Engineer: The target is peptide deformylase from an unclassified Candidatus Omnitrophota bacterium.
Target sequence: MSSLSIRTFPDPILRKVCTPVRRIDRSTKAFIDRLIETLYRQPGGIGIAAPQVGVCKRIAIVDLSSKEPSAQRLVLINPVILKGEGHRLFREGCMSLSDYTANVHRHEKVHVKWLGLDKQNHELSANGIEAICIQHEIDHLNGILFVDRVASLKTDVFRRRRYL
Starting nanobody, numbered straight along the chain: QVQLQESGGGLVQPGGSLRLSCAASGLTYSIFMASWYRQAPGKERELVATTYIALNFNQYADSVKGRFTISRDNAKNTVSLQMNSLKPEDTAVYYCNLRAHRYYEIREYWGQGTQVTVSS

Predicted starting complex, target first:
Amino acid sequence: MSSLSIRTFPDPILRKVCTPVRRIDRSTKAFIDRLIETLYRQPGGIGIAAPQVGVCKRIAIVDLSSKEPSAQRLVLINPVILKGEGHRLFREGCMSLSDYTANVHRHEKVHVKWLGLDKQNHELSANGIEAICIQHEIDHLNGILFVDRVASLKTDVFRRRRYL
Amino acid sequence: QVQLQESGGGLVQPGGSLRLSCAASGLTYSIFMASWYRQAPGKERELVATTYIALNFNQYADSVKGRFTISRDNAKNTVSLQMNSLKPEDTAVYYCNLRAHRYYEIREYWGQGTQVTVSS
């Protein structure tokens, strides 16, 4: 069973706006299985988006089970945030940008709609870490990295070391 | 209303230099990425240079590396492209592109373009 390789900044795929999935066929389901496996190989990983493994399709996984064992895995196909409520700063990192963490502007709650593997539309009102992870992963599908949303360039981006 | 004012284009001989500038006015969003694109007649628009504001990191197309330099003046809210050692192949309309956010909204702004012509 092979996992997919993580693409890292400044790989240009991380800045592309990804294309919708038109059809959930066998190849799409096989890719999603590999994407899930890739997430599970990351210690403490709770989300991953398709462009992070070199595939510019609107597919993301959110799975908090490593932190909240009762959490349900979300397989988000063509997700859309319909509404955001509240505001908080949250300290984020990303496997595609491992040199940095940052305090990032996020909604506290989001209402999200997506296409499921069952080819049905699903909706969820999410809060807490789940809401933050959903926003983070949907940003990847739009070519947005968490450092794009920092509150202050001077005080809210934390650099560990250079990987040139 | 957001306006991008591009300047610095013109006619120059091969080997010459030009400096393009892009000034933004009316912008209430925080710019996080600025880029220069170019489009030659009959060709698709291509990315030339990008600056990533929060990371203080610049990236260039292979065709312009070592010759072009993107820079930013935060005090004047301007982005510049210094173009040295110009070649006829650099002839194109050059466009400024800014990406900005306000909380959760992402906006993209384009300039109208400035012509650069490299010819003897």
């Amino acid at each position: 069973m092979s996992s997919l390789s993580i693409r890292t900044f400044p790989d240009p795929i991380l800045r592309k706006v990804c294309t919708p999935v038109r059809r959930i066929d066998r190849s799409t389901k096989a890719f999603i299985d590999r994407l899930i496996e890739t997430l599970y190989r990351q210690p403490g990983g709770i989300g991953i988006a398709a462009p992070q493994v070199g595939v510019c399709k609107r597919i993301a996984i959110v799975d908090l089970s490593s932190k909240e064992p009762s959490a349900q895995r979300l397989v988000l196909i063509n997700p859309v945030i319909l509404k955001g409520e509240g505001h908080r700063l949250f300290r984020e990192g990303c496997m595609s940008l491992s040199d940095y963490t940052a305090n990032v502007h996020r909604h506290e709650k989001v209402h999200v709609k997506w296409l499921g593997l069952d080819k049905q539309n699903h909706e969820l009102s999410a809060n807490g870490i789940e809401a933050i992870c959903i926003q983070h992963e949907i940003d990847h599908l739009n070519g947005i990295l968490f450092v794009d949303r920092v509150a202050s360039l001077k005080t809210d981006v934390f650099r560990r070391r250079r990987y040139l | 209303q957001v306006q991008l004012q591009e300047s610095g284009g013109g006619l120059v001989q091969p080997g010459g230099s030009l400096r393009l500038s892009c000034a933004a006015s009316g912008l209430t969003y925080s710019i996080f990425m600025a880029s220069w694109y170019r489009q030659a007649p009959g060709k698709e628009r291509e990315l030339v240079a990008t600056t990533y504001i929060a990371l203080n990191f610049n990236q260039y197309a292979d065709s312009v590396k070592g010759r072009f330099t993107i820079s930013r003046d935060n005090a004047k809210n301007t982005v510049s492209l210094q173009m040295n050692s110009l070649k006829p192949e650099d002839t194109a309309v050059y466009y400024c592109n800014l990406r900005a956010h306000r909380y959760y909204e992402i906006r993209e702004y384009w300039g109208q373009g400035t012509q650069v012509t490299v010819s003897s």
Every structure and every binding effect discussed here is computed from models, and none has been tested in the lab. The first mutant carries Ala54Lys in CDR2 and Glu105Tyr in CDR3. What do the old residues do, and how does the pair fare?

Analyst: Ala54 only grazes a greasy patch of the target, Val147, Val150, Leu153 and Val157, while Glu105 has no steady partner. The double mutant is predicted to destabilize the complex strongly, and the parent stays. The model settles on no reliable placement for either new side chain. A likely contributor is lysine's charge, which suits a nonpolar patch poorly, though the two mutations are not separated.

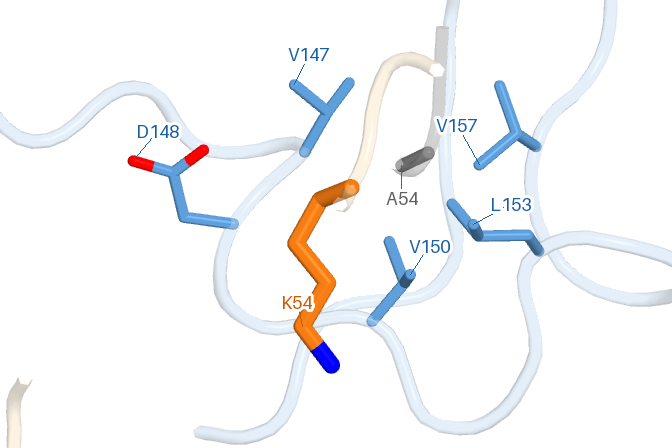
Close-up of Ala54Lys, with the old side chain in gray, the new one in orange and target residues Val147, Asp148, Val150, Leu153 and Val157 in blue. Only one of the repeated predictions is pictured each time, with dashes for its possible hydrogen bonds; the discussion ignores those that don't recur across predictions.

Engineer: Next, from the same parent, come Gln59Leu in CDR2 with His101Asp and Tyr104Glu in CDR3. What is at stake there?

Analyst: Gln59 rests on the target's Pro10. His101 hydrogen-bonds to the backbone of Asp148 and lies against Arg149, and Tyr104 covers Arg106 and His107. By the model, this mutant is far less likely to bind, so the parent is unchanged. None of the three replacements has a dependable modeled position. Asp101 would bring a negative charge near the target's Asp148, and that repulsion may be part of the problem.

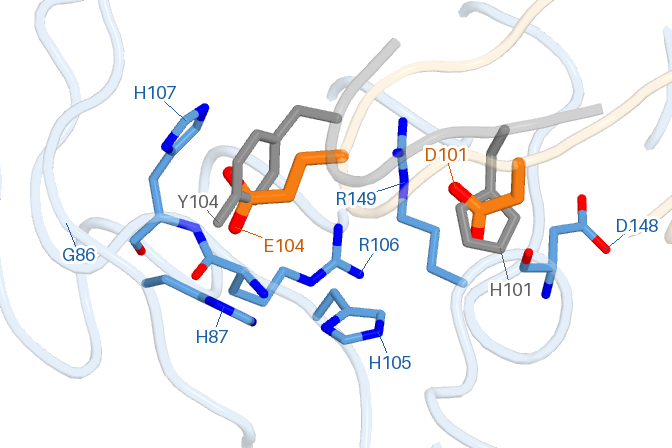
Close-up of Tyr104Glu and His101Asp, laid onto the earlier design's pose, near target residues His105, Arg106, His107, Asp148 and Arg149.

Engineer: Now two neighbors in CDR2, Tyr52Pro and Ile53Glu. What do they replace?

Analyst: Tyr52 sits on the target's Phe9 and Arg15, and Ile53 on its Leu153. The mutant scores clearly below the parent, which is kept. The predicted contacts of Pro52 and Glu53 are too uncertain to read. Glutamate's charge is a poor match for Leu153, which probably contributes, but the share of each mutation is unknown.

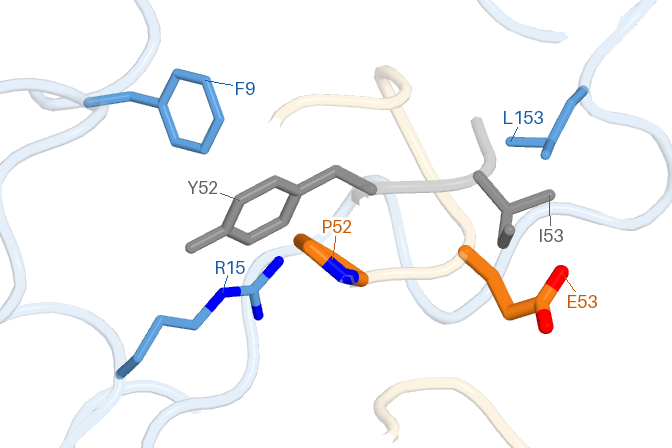
Close-up of Tyr52Pro and Ile53Glu beside target residues Phe9, Arg15 and Leu153.

Engineer: The next mutant has Ile53Val in CDR2, plus Tyr103Leu and Tyr104Val in CDR3. What changes?

Analyst: Ile53 lies on Leu153, the backbone of Tyr103 hydrogen-bonds to Arg149, and Tyr104 covers Arg106 and His107. The triple mutant is predicted to stabilize the complex, and all three mutations enter the parent. Val53 keeps Leu153. Leu103 reaches the target's His87 and His105, while Val104 touches His105, Arg106 and His107 and takes over the backbone hydrogen bond to Arg149. His101 now bonds to the backbone of Val150. Perhaps compact, nonpolar side chains fit this stretch better than two bulky tyrosines.

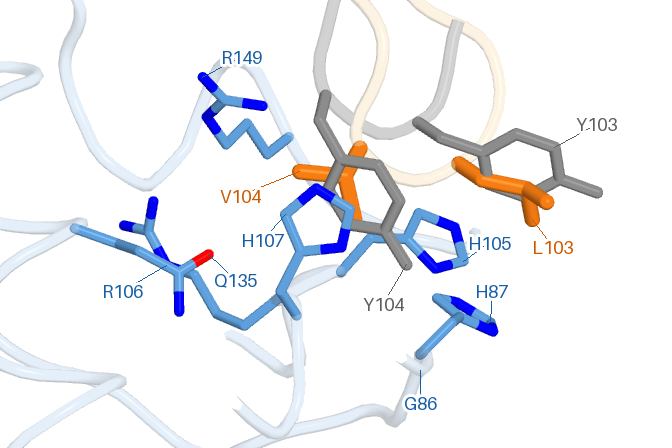
Close-up of Tyr104Val and Tyr103Leu near target residues His87, His105, Arg106, His107 and Arg149.

Engineer: On that parent, Leu55Val shortens one CDR2 side chain. Does the length matter?

Analyst: Leu55 nestles among the target's Phe9, Leu97, Tyr100 and Val147. The predicted effect is close to nil, so the parent stands. Val55 holds on to Phe9 and Tyr100 but loses Leu97 and Val147. It is still nonpolar, which may be why so little changes.

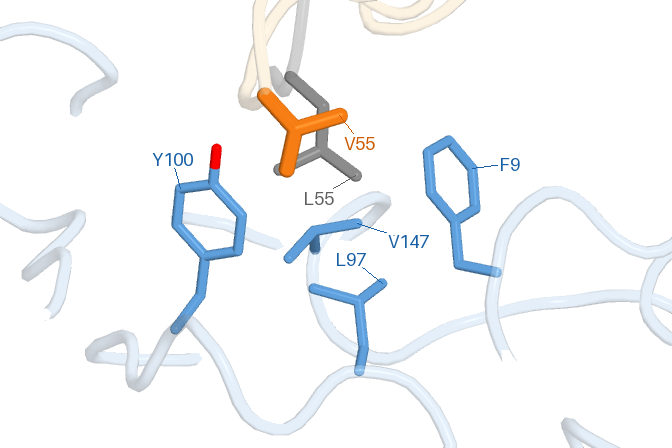
Close-up of Leu55Val among target residues Phe9, Leu97, Tyr100 and Val147.

Engineer: And the opposite direction at that position, Leu55Phe?

Analyst: The starting contacts are the same four. This mutant scores level with the parent, which remains in place. Phe55 touches all four residues that Leu55 did, so a larger nonpolar group seems to be tolerated without adding anything.

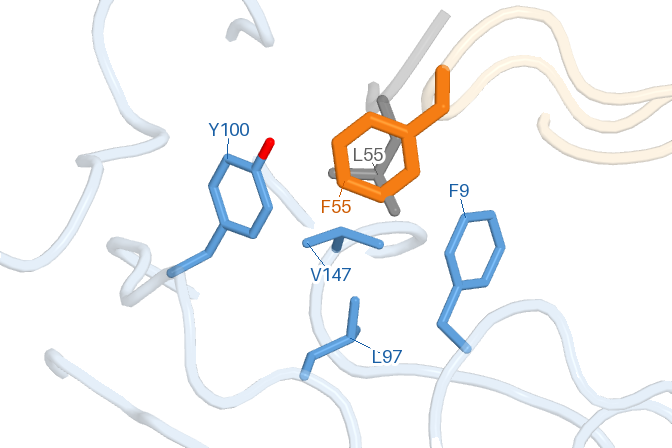
Close-up of Leu55Phe among target residues Phe9, Leu97, Tyr100 and Val147.

Engineer: Three CDR2 mutations come together next: Tyr52Trp, Leu55Tyr and Gln59Val. What do they displace?

Analyst: Tyr52 covers Phe9 and Arg15, Leu55 has its four nonpolar neighbors, and Gln59 both touches Pro10 and hydrogen-bonds to its backbone. The mutant is expected to reduce affinity sharply, and the parent is retained. The model gives no trustworthy contacts for the new residues. Val59 cannot make the side-chain hydrogen bond that Gln59 made, one plausible loss among three changes.

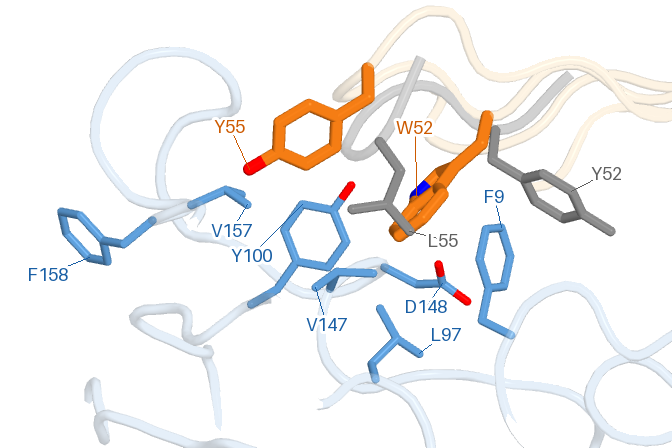
Close-up of Leu55Tyr and Tyr52Trp near target residues Phe9, Leu97, Tyr100 and Val147.

Engineer: Next are Met33Asn in CDR1 and His101Ser in CDR3. What do Met33 and His101 contribute?

Analyst: Met33 just brushes Arg15, while His101 lies on Arg149 and bonds to the backbone of Val150. The double mutant is more likely to bind, by the model, and becomes the parent. Yet its contacts shrink: Asn33 has no lasting partner, Ser101 only skims Asp148, and Leu55 lets go of Leu97. The contacts do not explain the gain.

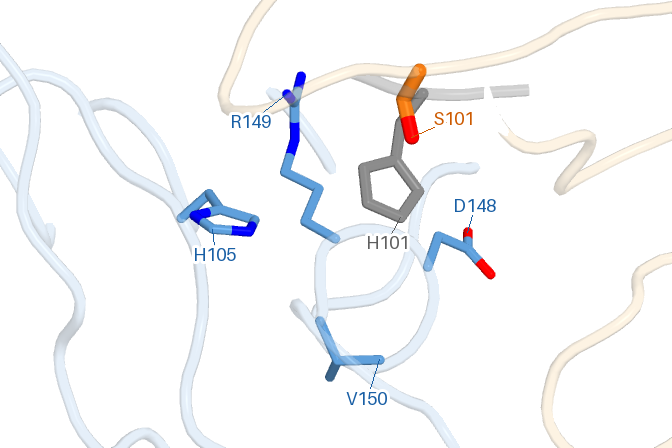
Close-up of His101Ser near target residues His105, Asp148, Arg149 and Val150.

Engineer: With Asn33 and Ser101 in place, what about Gln59Glu alone?

Analyst: In this parent Gln59 makes only slight contact with the target's Pro12. The predicted effect is negative, and plainly so, which leaves the parent as it was. Glu59 has the same slight contact, so the contacts offer no reason. What the mutation adds is a negative charge.

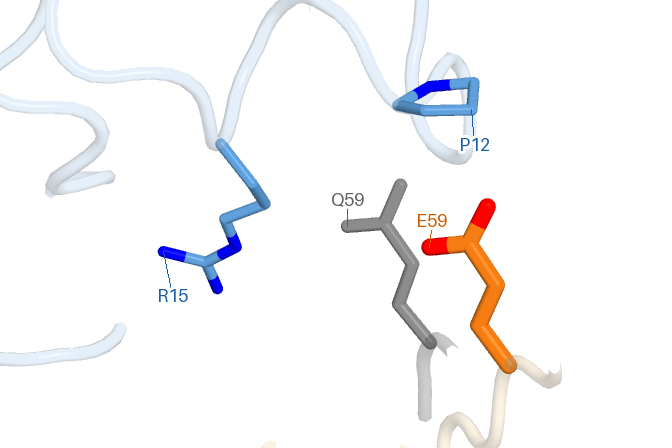
Close-up of Gln59Glu near target residues Pro12 and Arg15.

Engineer: Then Leu55Gln in CDR2 is paired with Val104Tyr in CDR3. What do those positions hold now?

Analyst: Leu55 touches Phe9 and Tyr100. Val104 covers His105, Arg106 and His107, and its backbone bonds to Arg149. The pair scores far below the parent, which is kept. Neither new side chain can be placed with confidence. Polar glutamine is a weak match for the nonpolar surroundings of position 55, and tyrosine brings back bulk at 104; either could matter.

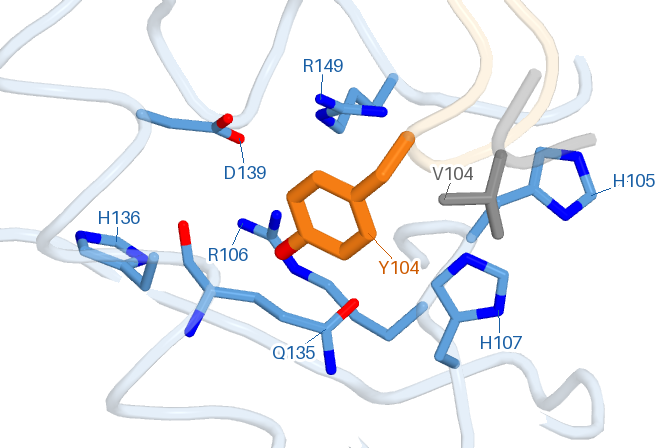
Close-up of Val104Tyr, laid onto the earlier design's pose, near target residues His105, Arg106, His107 and Arg149.

Engineer: A single CDR2 mutation follows, Tyr52Thr. What would it give up?

Analyst: It gives up an aromatic ring lying on Arg15. Even so, the mutation is expected to enhance affinity, and Thr52 joins the parent. Thr52 hydrogen-bonds to Arg15 and touches Phe9. Gln59 regains its contact and hydrogen bond with Pro10, though Arg99 now sits close to the like-charged Arg15. A small polar side chain probably suits this spot by pairing with Arg15.

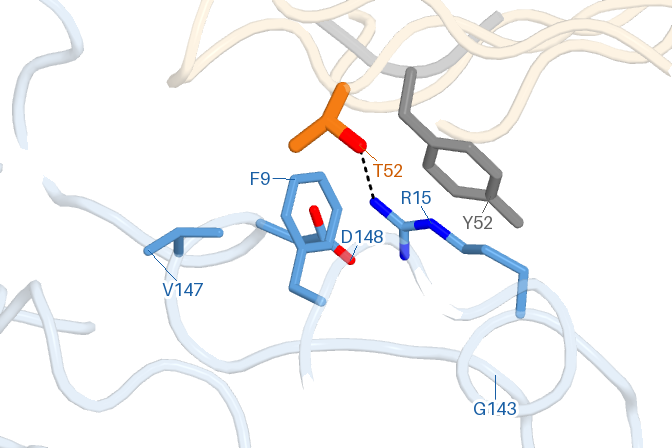
Close-up of Tyr52Thr near target residues Phe9, Arg15, Gly143, Val147 and Asp148.

Engineer: From there, Thr52Met goes in with Ile106Pro in CDR3. What does Ile106 do?

Analyst: Ile106 lies against the target's Ile144 and Arg149, while Thr52 has the contacts just described. This mutant is predicted to destabilize the complex by a wide margin, so the parent holds. Met52 touches Phe9, Arg15 and Leu145 but cannot hydrogen-bond to Arg15 as threonine did. Pro106 keeps Ile144, gains Asn142 and loses Arg149. Arg99 also trades its bond to the backbone of Gly143 for one to that of Arg15. The lost Thr52 bond may count, but the two mutations cannot be told apart.

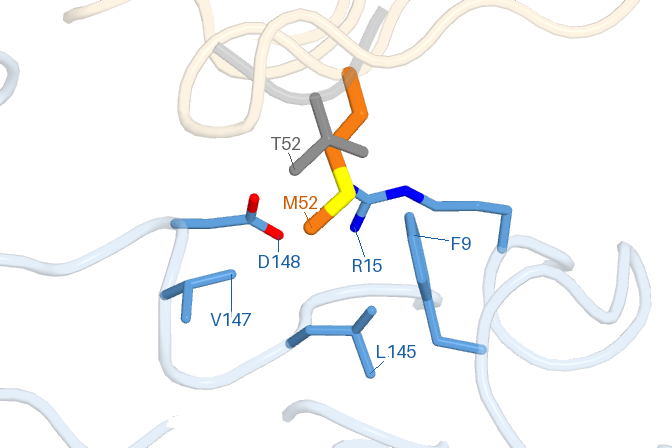
Close-up of Thr52Met near target residues Phe9, Arg15, Leu145, Val147 and Asp148.

Engineer: The next mutant puts tyrosine at three positions: Thr52Tyr, Leu103Tyr and Val104Tyr. What is there beforehand?

Analyst: Thr52 bonds to Arg15, Leu103 touches His87, and Val104 covers His105, Arg106 and His107 with its backbone bonded to Arg149. By the model the mutant is much less likely to bind, and the parent stays. Tyr52 keeps contact with Arg15 but not the hydrogen bond. Tyr103 touches His87 and His107 and takes the backbone bond to Arg149, while Tyr104 shifts to Ile81 and His107. Arg99 loses its bond to Gly143. Extra bulk may be what disturbs CDR3.

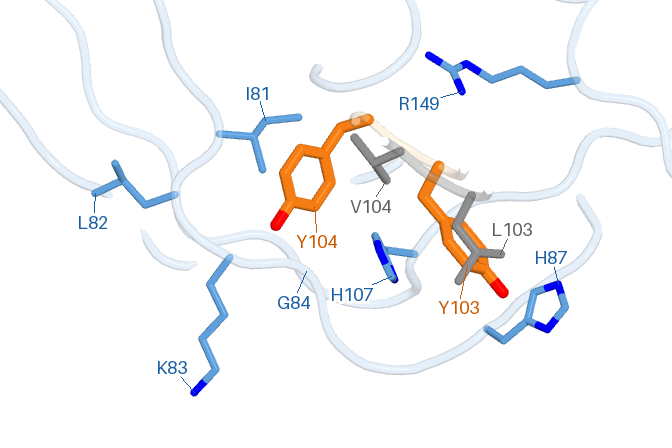
Close-up of Val104Tyr and Leu103Tyr, with the old binder laid onto the new pose, near target residues Ile81, His87, His107 and Arg149.

Engineer: Arg99 sits near the target's Arg15, so Arg99Asp would swap like charges for opposite ones. Does it?

Analyst: On paper, yes, but Arg99 also hydrogen-bonds to the backbones of Asn142 and Gly143. The predicted effect is strongly negative, and the parent keeps Arg99. No dependable contacts are modeled for Asp99. The shorter aspartate probably cannot replace those hydrogen bonds, and the opposite charge does not make up for them.

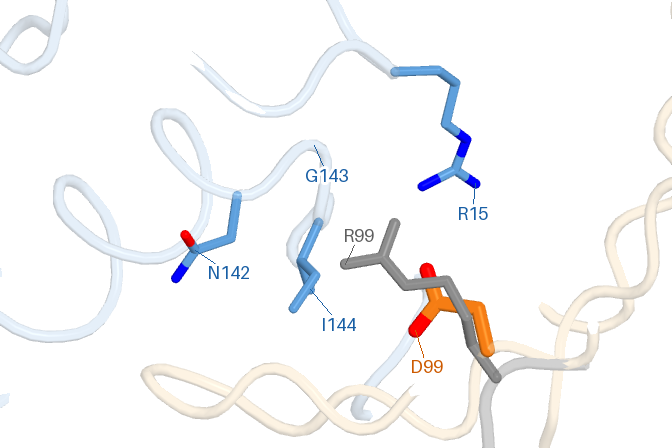
Close-up of Arg99Asp, laid onto the earlier design's pose, near target residues Arg15, Asn142, Gly143 and Ile144.

Engineer: Now Phe32Lys and Asn33Gln in CDR1 are combined with Ser101Thr in CDR3. What do the old residues touch?

Analyst: Phe32 lies on Asp148, Asn33 barely reaches Arg15, and Ser101 skims Asp148. The triple mutant scores above the parent and replaces it. Lys32 touches Asp148, Val150 and Leu153, Gln33 now rests on Arg15, and Thr101 still only skims Asp148. Val104 also gains His87. Lysine's positive charge beside Asp148 is a likely help, though the three mutations are not separated.

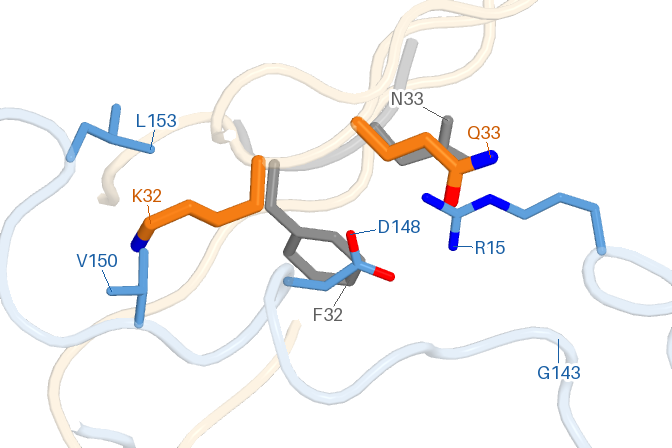
Close-up of Phe32Lys and Asn33Gln near target residues Arg15, Asp148, Val150 and Leu153.

Engineer: Which design is best overall, and how does it compare with the start?

Analyst: It is this last mutant, predicted to bind far better than the starting nanobody. It carries Phe32Lys, Met33Gln, Tyr52Thr, Ile53Val, His101Thr, Tyr103Leu and Tyr104Val.
Best design: QVQLQESGGGLVQPGGSLRLSCAASGLTYSIKQASWYRQAPGKERELVATTTVALNFNQYADSVKGRFTISRDNAKNTVSLQMNSLKPEDTAVYYCNLRATRLVEIREYWGQGTQVTVSS

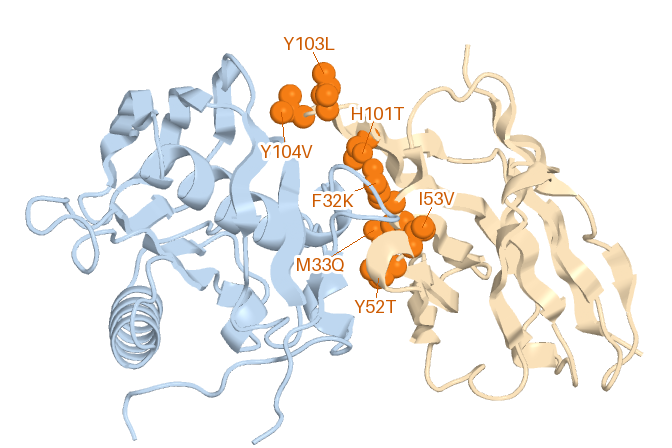
The whole final complex, with the target in pale blue, the binder in pale orange and the side chains that differ from the start as orange spheres.

Engineer: What, then, does this target want from a binder?

Analyst: The predictions favor a nonpolar core with a few well-placed polar groups. In CDR2, position 55 wants a nonpolar side chain against Phe9 and Tyr100; leucine, valine and phenylalanine score alike, while tyrosine and glutamine appear only in mutants that fail. Position 53 suits valine against Leu153, and small Ala54 is best left alone, since charge at either place occurs only in losing pairs. Position 52 favors threonine, which bonds to Arg15; tyrosine scores lower there. Gln59 is worth keeping beside Pro10, as glutamate alone scores worse.

In CDR3, Arg99 is the clearest single requirement, holding the backbones of Asn142 and Gly143. Positions 103 and 104 favor compact leucine and valine along His87, His105, Arg106 and His107, and tyrosine at 104 loses in every comparison, though always with other mutations. Ile106 is best kept against Ile144 and Arg149, with proline doubtful. Position 101 accepts small serine or threonine, while aspartate near Asp148 looks risky. In CDR1, Lys32 beside Asp148 and Gln33 on Arg15 look favorable, but they were tried only together.